Q: The target is a universal stress protein from Kurthia, or possibly one domain of it: MYKNIIIAMDGSENAKKALDRAVVLAKMNKAKLYIVNIIDTRTWANIEAHNAEKLQQEAEVFSKSLMDSYNEAELADIEDVNIIVEAGSPRTMITHEISRRVNADLIICGASGLSKTARFLLGSVSENIVRTAECDVLVIRHQ

The starting minibinder is: METARRITEMFKNGEISDEEFVERLAEAGDRSVELGDFELEHRGDPERLPSIAALYEAIRAER

Structure prediction before any mutation:
Amino acid sequence: MYKNIIIAMDGSENAKKALDRAVVLAKMNKAKLYIVNIIDTRTWANIEAHNAEKLQQEAEVFSKSLMDSYNEAELADIEDVNIIVEAGSPRTMITHEISRRVNADLIICGASGLSKTARFLLGSVSENIVRTAECDVLVIRHQ
Amino acid sequence: METARRITEMFKNGEISDEEFVERLAEAGDRSVELGDFELEHRGDPERLPSIAALYEAIRAER
Repeated sequence: MYKNIIIAMDGSENAKKALDRAVVLAKMNKAKLYIVNIIDTRTWANIEAHNAEKLQQEAEVFSKSLMDSYNEAELADIEDVNIIVEAGSPRTMITHEISRRVNADLIICGASGLSKTARFLLGSVSENIVRTAECDVLVIRHQ
Repeated sequence: METARRITEMFKNGEISDEEFVERLAEAGDRSVELGDFELEHRGDPERLPSIAALYEAIRAER
């Protein structure tokens, strides 16, 4: 049984669909679910005095919107639901820093782009997760 | 050569047990397994094979 599941959020429309699927899977596995949103701060370099406050505000907005989208019954039987919003590089933090911190045994991510053939088109974050994760990776096909 | 797709079909049809499903996936060496509208990229760790079978059951029950 997978016990420590990360769902990697990328802010897209597909991210909510991926989260809905991850919630169902965590519930059926009676797992801890870690909803991870890494805010890429490379564009913040010129506003250093406000970076911590901006991160906190974005984390609060993300967390509230997320929890408002689920009722108590939908989250029942999940051992624990944790929301992690941190600044950094999504490519490395998800597969290494966060994964090791929570002892992840599964990372769920979405495919980016539309696959018109038998192959997924992966975004750069998802592709890196598949290539470098130390645990199993479940890729959700959109559509 | 046996593929993850063929092994998964046998398991869906009840032709092989959970243990056989897990064992054959490991022996096939195929790291990418299609599970409905998901694709699992497993790391080939023998200790994870029971977890893969349980994940497949959870995805099937969702359907």

Where do they meet?

A: On the target, the site includes an exposed strand from Asp136 to Ile140, a helix face running from Lys17 to Asn29, and nearby residues such as Tyr2, Val130 and Arg141. The binder lays its second strand along the target's strand and its third helix against the helix face. All structures and binding effects here are computed, not measured.

Q: The first trial puts arginine in place of Glu34, glutamine in place of His42 and phenylalanine in place of Leu55. Glu34 and His42 graze the target's Arg141 and Asp136 respectively, while Leu55 rests on its Tyr2, Leu25 and Leu138. Is predicted binding lower or higher?

A: Higher, and all three changes carry forward. Phe55 spreads across the target's Arg21, Val24, Leu25, Met28 and Leu138, and the binder's Asp37 gains a salt bridge to the target's Lys17. Gln42 still grazes Asp136, and Arg34 brings a like charge near Arg141. The ring probably covers this greasy patch better than leucine, though its contribution is not isolated.

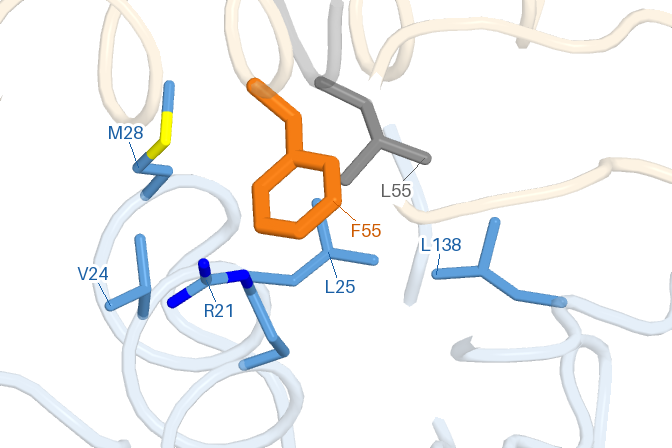
Phenylalanine in place of Leu55 beside the target's Arg21, Val24, Leu25, Met28 and Leu138, with the old side chain gray, the new orange and target residues blue. Dashes in these pictures mark polar contacts in a single prediction; the discussion ignores those that don't recur across predictions.

Q: Next come tyrosine in place of Leu40, which lies against the target's Leu138, and methionine in place of Ile52, which touches its Tyr2. Does the modelled variant hold on as well as the best design so far?

A: No, it holds on far less well and is dropped. It has no reliable pose, so new contacts are unknown. A bulky, polar-tipped tyrosine may fit poorly against Leu138, but methionine could share the blame.

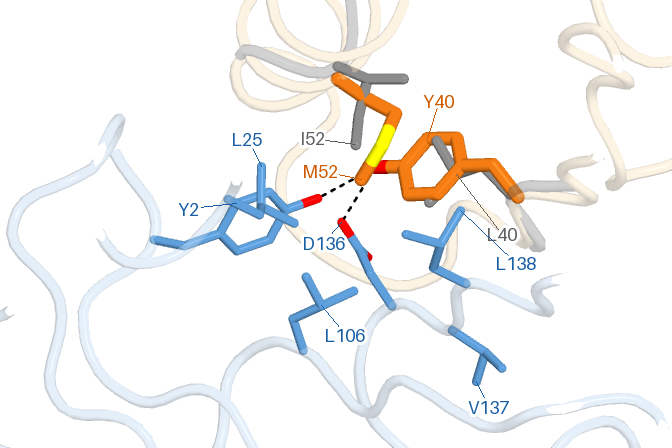
Tyrosine in place of Leu40 and methionine in place of Ile52, near the target's Tyr2 and Leu138.

Q: Take glutamine in place of Glu41 and proline in place of Arg43. Glu41 touches the target's Val130 and pairs backbones with its Val137. Arg43 hydrogen-bonds to the target's backbone at Val130 and Ala133, and through its own backbone to Asp136. Is this variant predicted to bind more strongly?

A: No, it appears to bind far more weakly, with no dependable pose, and is discarded. Proline has neither arginine's reach nor a backbone NH, so it could break that network. The glutamine may matter too.

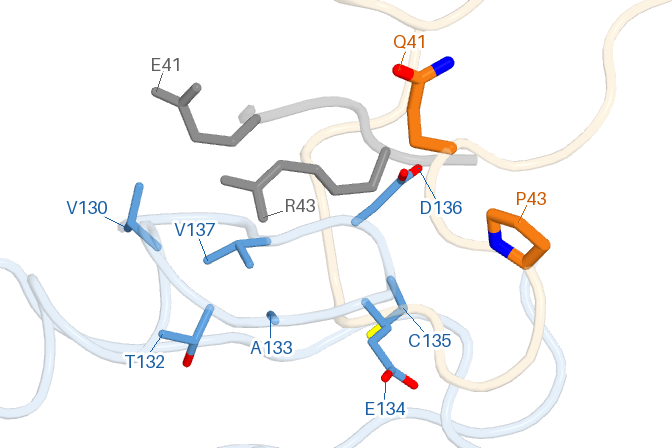
Glutamine in place of Glu41 and proline in place of Arg43, near the target's Val130, Ala133, Asp136 and Val137.

Q: Consider tyrosine in place of Leu40, leucine in place of Ile52 and tyrosine in place of Ile59. The old residues touch the target's Leu138, Tyr2 and Arg21, respectively. Should this combination be avoided?

A: Yes, predicted binding drops sharply and the placement is uncertain. Both variants with Tyr40 fare badly, which casts suspicion on it, but both also alter Ile52.

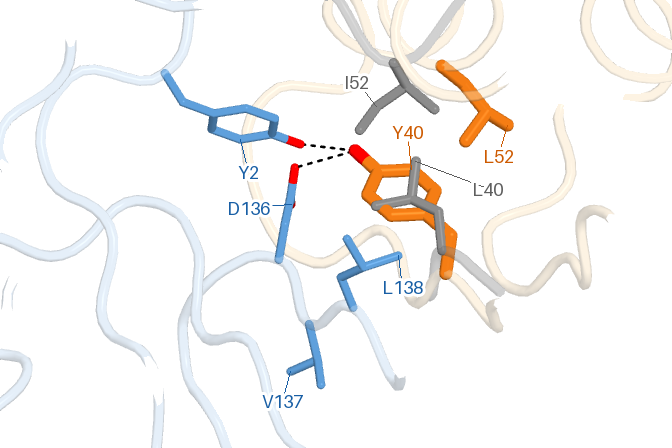
Tyrosine in place of Leu40 and leucine in place of Ile52, near the target's Tyr2 and Leu138.

Q: The binder's Asp37 forms salt bridges with the target's Lys17 and Arg21 and pairs backbones with its Arg141. Describe how a variant with glycine in place of Asp37 binds, compared with the best design so far.

A: It is predicted to bind much more weakly and has no settled pose, so Asp37 stays. Glycine removes the negative charge facing those basic residues, which is the likely cause, and may also loosen the loop leading into the strand.

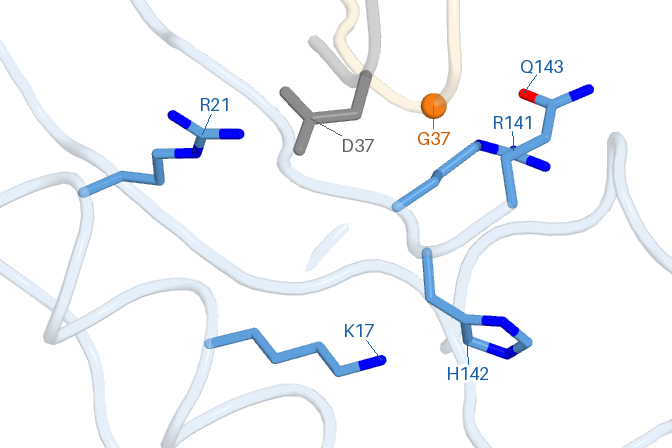
Glycine in place of Asp37, near the target's Lys17, Arg21 and Arg141.

Q: The binder's Glu39 pairs backbones with the target's Val139 and makes a salt bridge with its Arg141. So if I introduce leucine in place of Glu39, does predicted binding go down?

A: Yes, steeply, leaving no trustworthy pose, and Glu39 is kept. Leucine can still make backbone hydrogen bonds, so the loss of an acid near Arg141 is the more plausible reason.

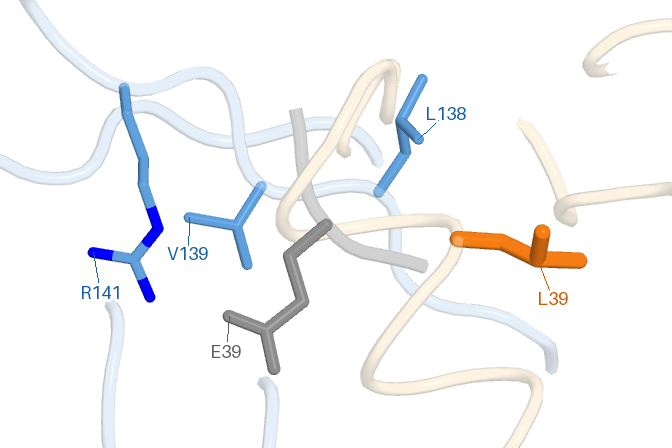
Leucine in place of Glu39, near the target's Leu138, Val139 and Arg141.

Q: What about phenylalanine in place of Glu41 alone, the residue touching the target's Val130 and pairing with its Val137? Is computed binding lower or higher?

A: Much lower, and the change is rejected. No convincing pose emerges. The valines might seem to invite a hydrophobic partner, but the ring may be too bulky, or the charge may be missed.

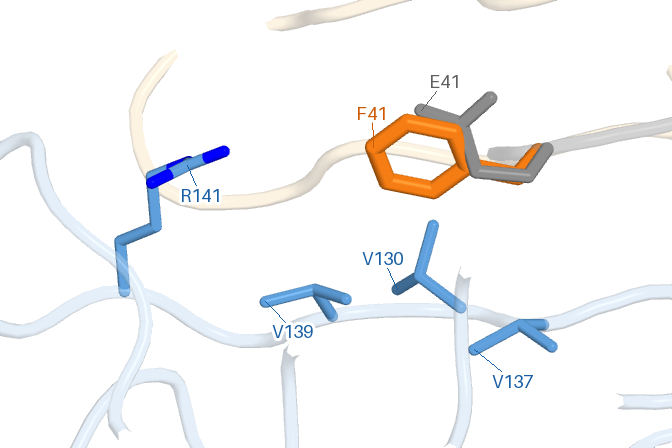
Phenylalanine in place of Glu41, near the target's Val130, Val137, Val139 and Arg141.

Q: With aspartate in place of Glu41, at that same spot by the target's Val130 and Val137, does the modelled binder hold on as well as before?

A: No, far less well, again without a clear pose, so Glu41 remains. Charge alone seems insufficient. Aspartate is shorter and less suited to strands, so glutamate's length and backbone preference may both count.

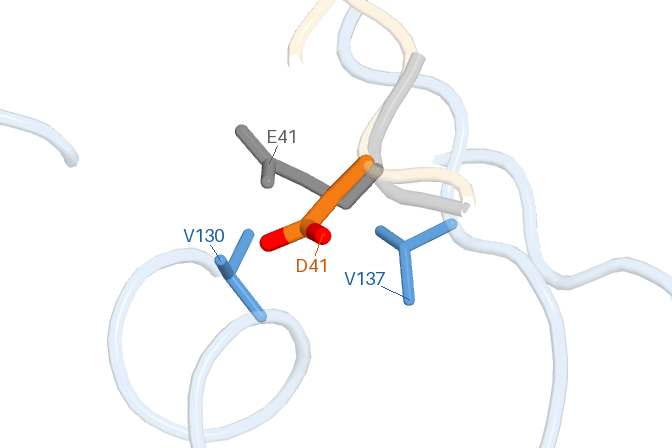
Aspartate in place of Glu41, beside the target's Val130 and Val137.

Q: Another trial has tyrosine in place of Arg43 and valine in place of Ile59. Arg43 bonds to the target's backbone at Val130 and Ala133, and Ile59 leans on its Arg21. Is stronger binding predicted?

A: No, it appears far weaker, cannot be placed reliably and is set aside. Like proline, tyrosine cannot reproduce arginine's spread of hydrogen-bond donors toward backbone carbonyls. The smaller valine may also cost some packing.

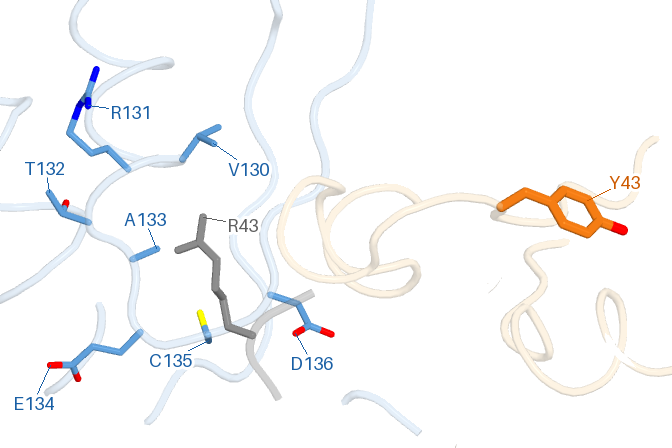
Tyrosine in place of Arg43, near the target's Val130, Ala133, Cys135 and Asp136.

Q: Now take threonine in place of Ala28 and histidine in place of Arg48. Ala28 has no lasting target contact, while Arg48 touches the target's Tyr2 and forms a salt bridge with its Asp105. Should these be avoided?

A: No, they boost predicted binding, and both join the best design so far. His48 gives up the salt bridge and settles against the target's Met1 and Tyr2, while Thr28 still makes no lasting contact. A compact ring may suit that corner better than a flexible arginine, but threonine could contribute through the binder's fold.

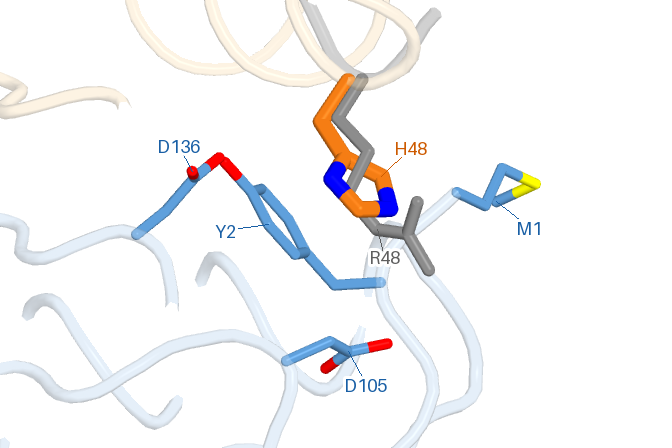
Histidine in place of Arg48, near the target's Met1, Tyr2 and Asp105.

Q: Consider glycine in place of Arg34, tryptophan in place of Leu40 and tyrosine in place of Phe55. Arg34 lies against the target's Arg141, Leu40 against its Asp136 and Leu138, and Phe55 on the greasy patch around its Leu25. Describe how this variant binds beside the best design so far.

A: Far more weakly in the prediction, with no credible pose, so it is dropped. Tryptophan may crowd the interface, tyrosine may bury a hydroxyl, and glycine may destabilize a binder strand. These effects cannot be separated.

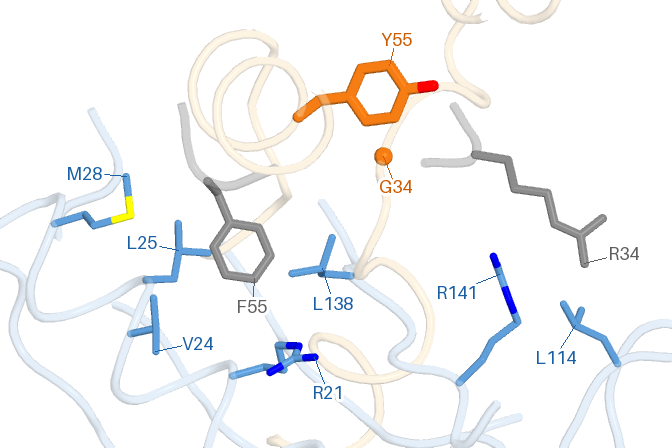
Glycine in place of Arg34 and tyrosine in place of Phe55, with the target's Leu25, Met28, Leu138 and Arg141.

Q: The binder's Ser51 touches the target's Tyr2 and hydrogen-bonds to its Asn29, Ala54 grazes its Met28, and Phe55 covers the greasy patch. If I introduce alanine in place of Ser51 and glutamate in place of both Ala54 and Phe55, does predicted binding go down?

A: Yes, it falls heavily, the pose is uncertain, and none of these is kept. A charge on the hydrophobic patch is a likely cost, and alanine also removes serine's hydrogen-bonding hydroxyl.

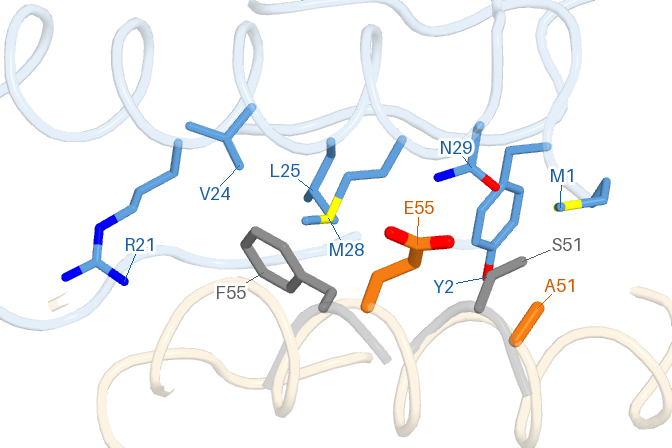
Alanine in place of Ser51 and glutamate in place of Phe55, near the target's Tyr2, Leu25, Met28 and Asn29.

Q: Next are tryptophan in place of Asp37, proline in place of Ser51 and leucine in place of Phe55. The old residues meet, in turn, the target's Lys17 and Arg21, its Tyr2 and Asn29, and the patch around its Leu25. Is predicted binding lower or higher?

A: Much lower, with no firm pose, so the variant is discarded. Leu55 is tolerated in the starting design, so the lost salt bridges and a proline within the helix are likelier causes.

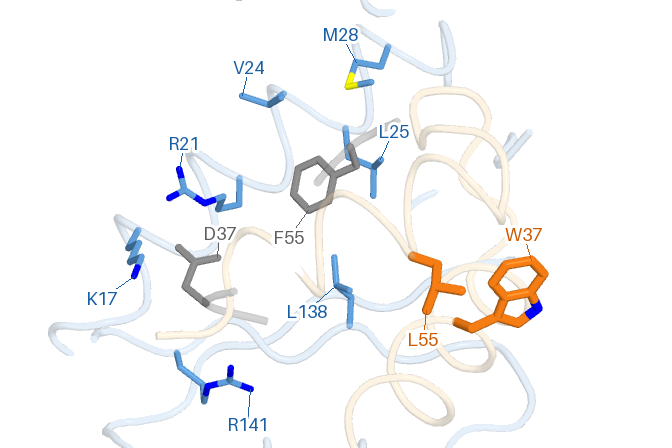
Tryptophan in place of Asp37 and leucine in place of Phe55, near the target's Lys17, Arg21, Leu25 and Leu138.

Q: The binder's Lys12, in its first helix, makes no consistent contact with the target. With glutamate in place of Lys12, does the modelled binder hold on as well as before?

A: Yes, and far better, making this the best design so far. Glu12 has no consistent contact either, so the interface does not explain the gain. A more negative binder might complement the site's basic residues, or its fold might be steadier, but both are guesses.

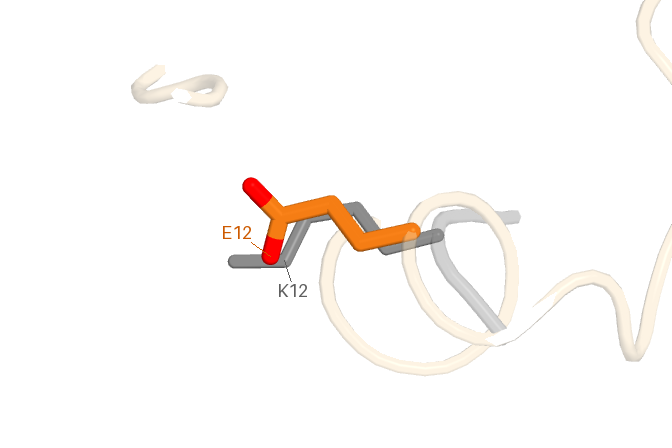
Glutamate in place of Lys12, with no target residue near enough to be drawn.

Q: Now come histidine in place of Leu40, arginine in place of Glu41 and arginine in place of Glu62. Leu40 touches the target's Leu138, Glu41 pairs with its Val137, and Glu62 brushes its Val24. Is stronger binding predicted?

A: No, it appears much weaker, lacks a reliable pose and is rejected. Histidine brings polarity to a hydrophobic contact, and the arginines add positive charge against an already basic site. Either could hurt.

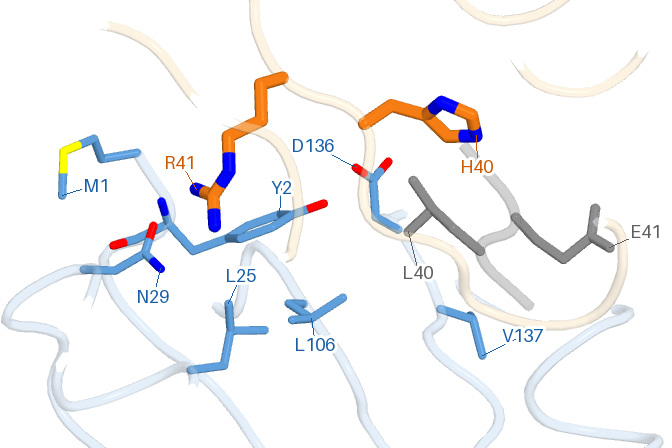
Histidine in place of Leu40 and arginine in place of Glu41, near the target's Leu25, Asp136 and Val137.

Q: Take glutamate in place of Arg34, tyrosine in place of Asp37 and tyrosine in place of Ser51. Arg34 now has no regular target contact, Asp37 bridges to the target's Lys17 and Arg21, and Ser51 bonds to its Asn29. Should this set be avoided?

A: Yes, predicted binding drops a long way and the pose is unresolved. Losing Asp37 is costly by itself in the glycine variant, so it probably contributes here, perhaps with crowding from Tyr51.

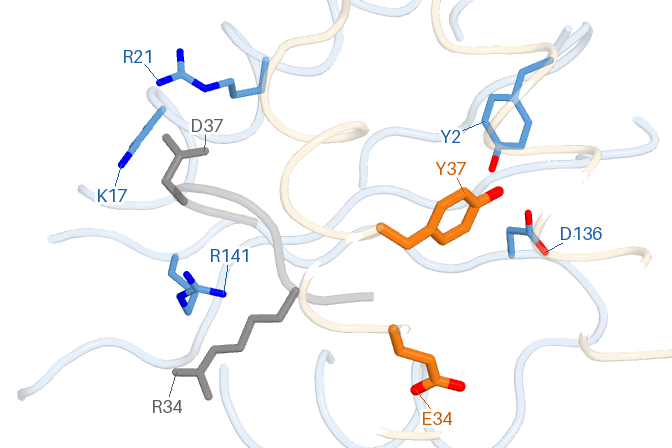
Glutamate in place of Arg34 and tyrosine in place of Asp37, with the target's Lys17, Arg21 and Arg141.

Q: Consider asparagine in place of Gly44 and tryptophan in place of both His48 and Ser51. Gly44 skims the target's Asp136, His48 rests on its Met1 and Tyr2, and Ser51 bonds to its Asn29. Describe how this variant compares with the best design so far.

A: It is predicted to bind far more weakly and is not kept. Asn44 bonds to the target's Glu134 backbone and Trp51 reaches its Met1, Tyr2 and Leu25, but Trp48 finds no stable contact. The binder's Phe38 and Ala58 also lose touch with the target's Ile140 and Met28, respectively. The added bulk may wedge the surfaces apart.

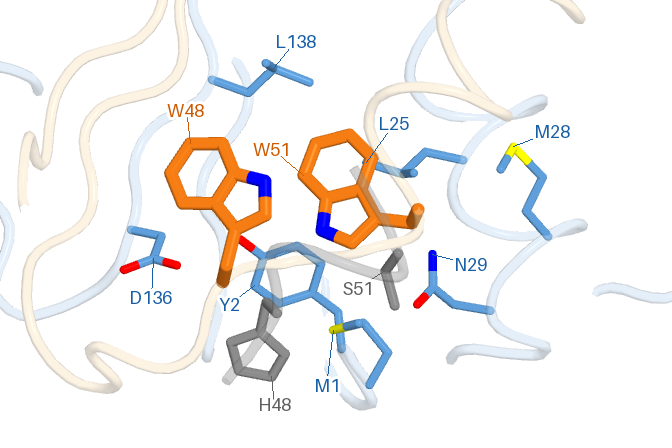
Tryptophan in place of both His48 and Ser51, near the target's Met1, Tyr2, Leu25 and Asn29.

Q: Glu41 pairs with the target's Val137, and Arg43 bonds to its backbone at Val130 and Ala133. If I introduce valine in place of Glu41 and histidine in place of Arg43, does predicted binding go down?

A: Yes, by a wide margin, and neither is kept. Val41 preserves the pairing and touches Val130. His43 retains the bond to Val130 but loses the one to Ala133. Farther off, the binder's Asp37 loses its salt bridge to the target's Arg21, and Gly36 its bond to the target's Arg141. Changes at one end of the strand may therefore disturb the other.

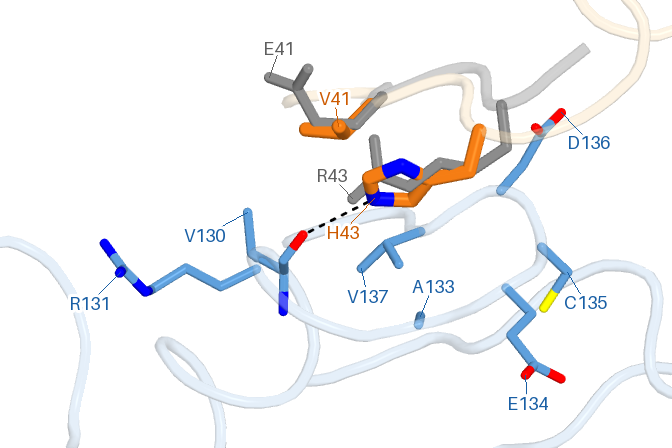
Valine in place of Glu41 and histidine in place of Arg43, near the target's Val130, Ala133 and Val137.

Q: Which design is best overall?

A: The one carrying Glu12, Thr28, Arg34, Gln42, His48 and Phe55. It has a confident modelled interface and is predicted to bind far better than the start.

Its sequence is: METARRITEMFENGEISDEEFVERLAETGDRSVRLGDFELEQRGDPEHLPSIAAFYEAIRAER

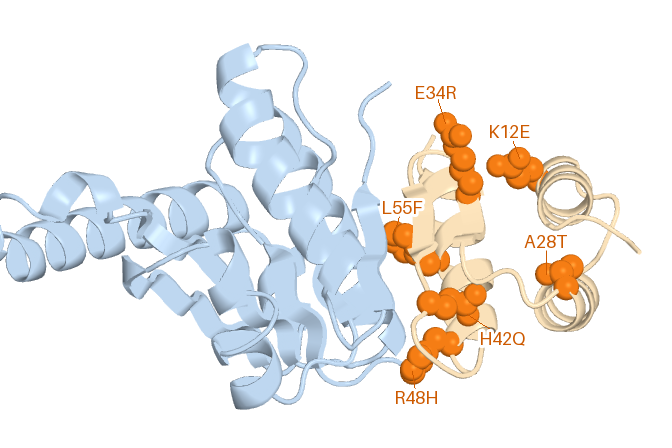
The whole final complex, with the target pale blue, the binder pale orange and side chains that differ from the start as orange spheres.

Q: What does this target want from a binder?

A: The predictions favor a strand whose backbone pairs with the target's Val137, Val139 and Arg141. At one end, the binder's Asp37 supplies an acid for the target's Lys17 and Arg21. At the other, Arg43 donates hydrogen bonds to the target's backbone at Val130 and Ala133. Between them, glutamate is favored at 39 and 41, while Phe38 and Leu40 cover the target's Leu138.

On the binder's helix, they favor Phe55 over the hydrophobic patch, a small polar Ser51 by the target's Asn29, and His48 and Ile52 against its Tyr2, although these were only changed in combination. Glutamate at the binder's position 12 helps for reasons the contacts leave open.

They disfavor removing the acid at 37 or 39 and replacing Glu41, even with aspartate. With less certainty, they also disfavor replacing Arg43, large rings at 40 or 51, and a charge at 55.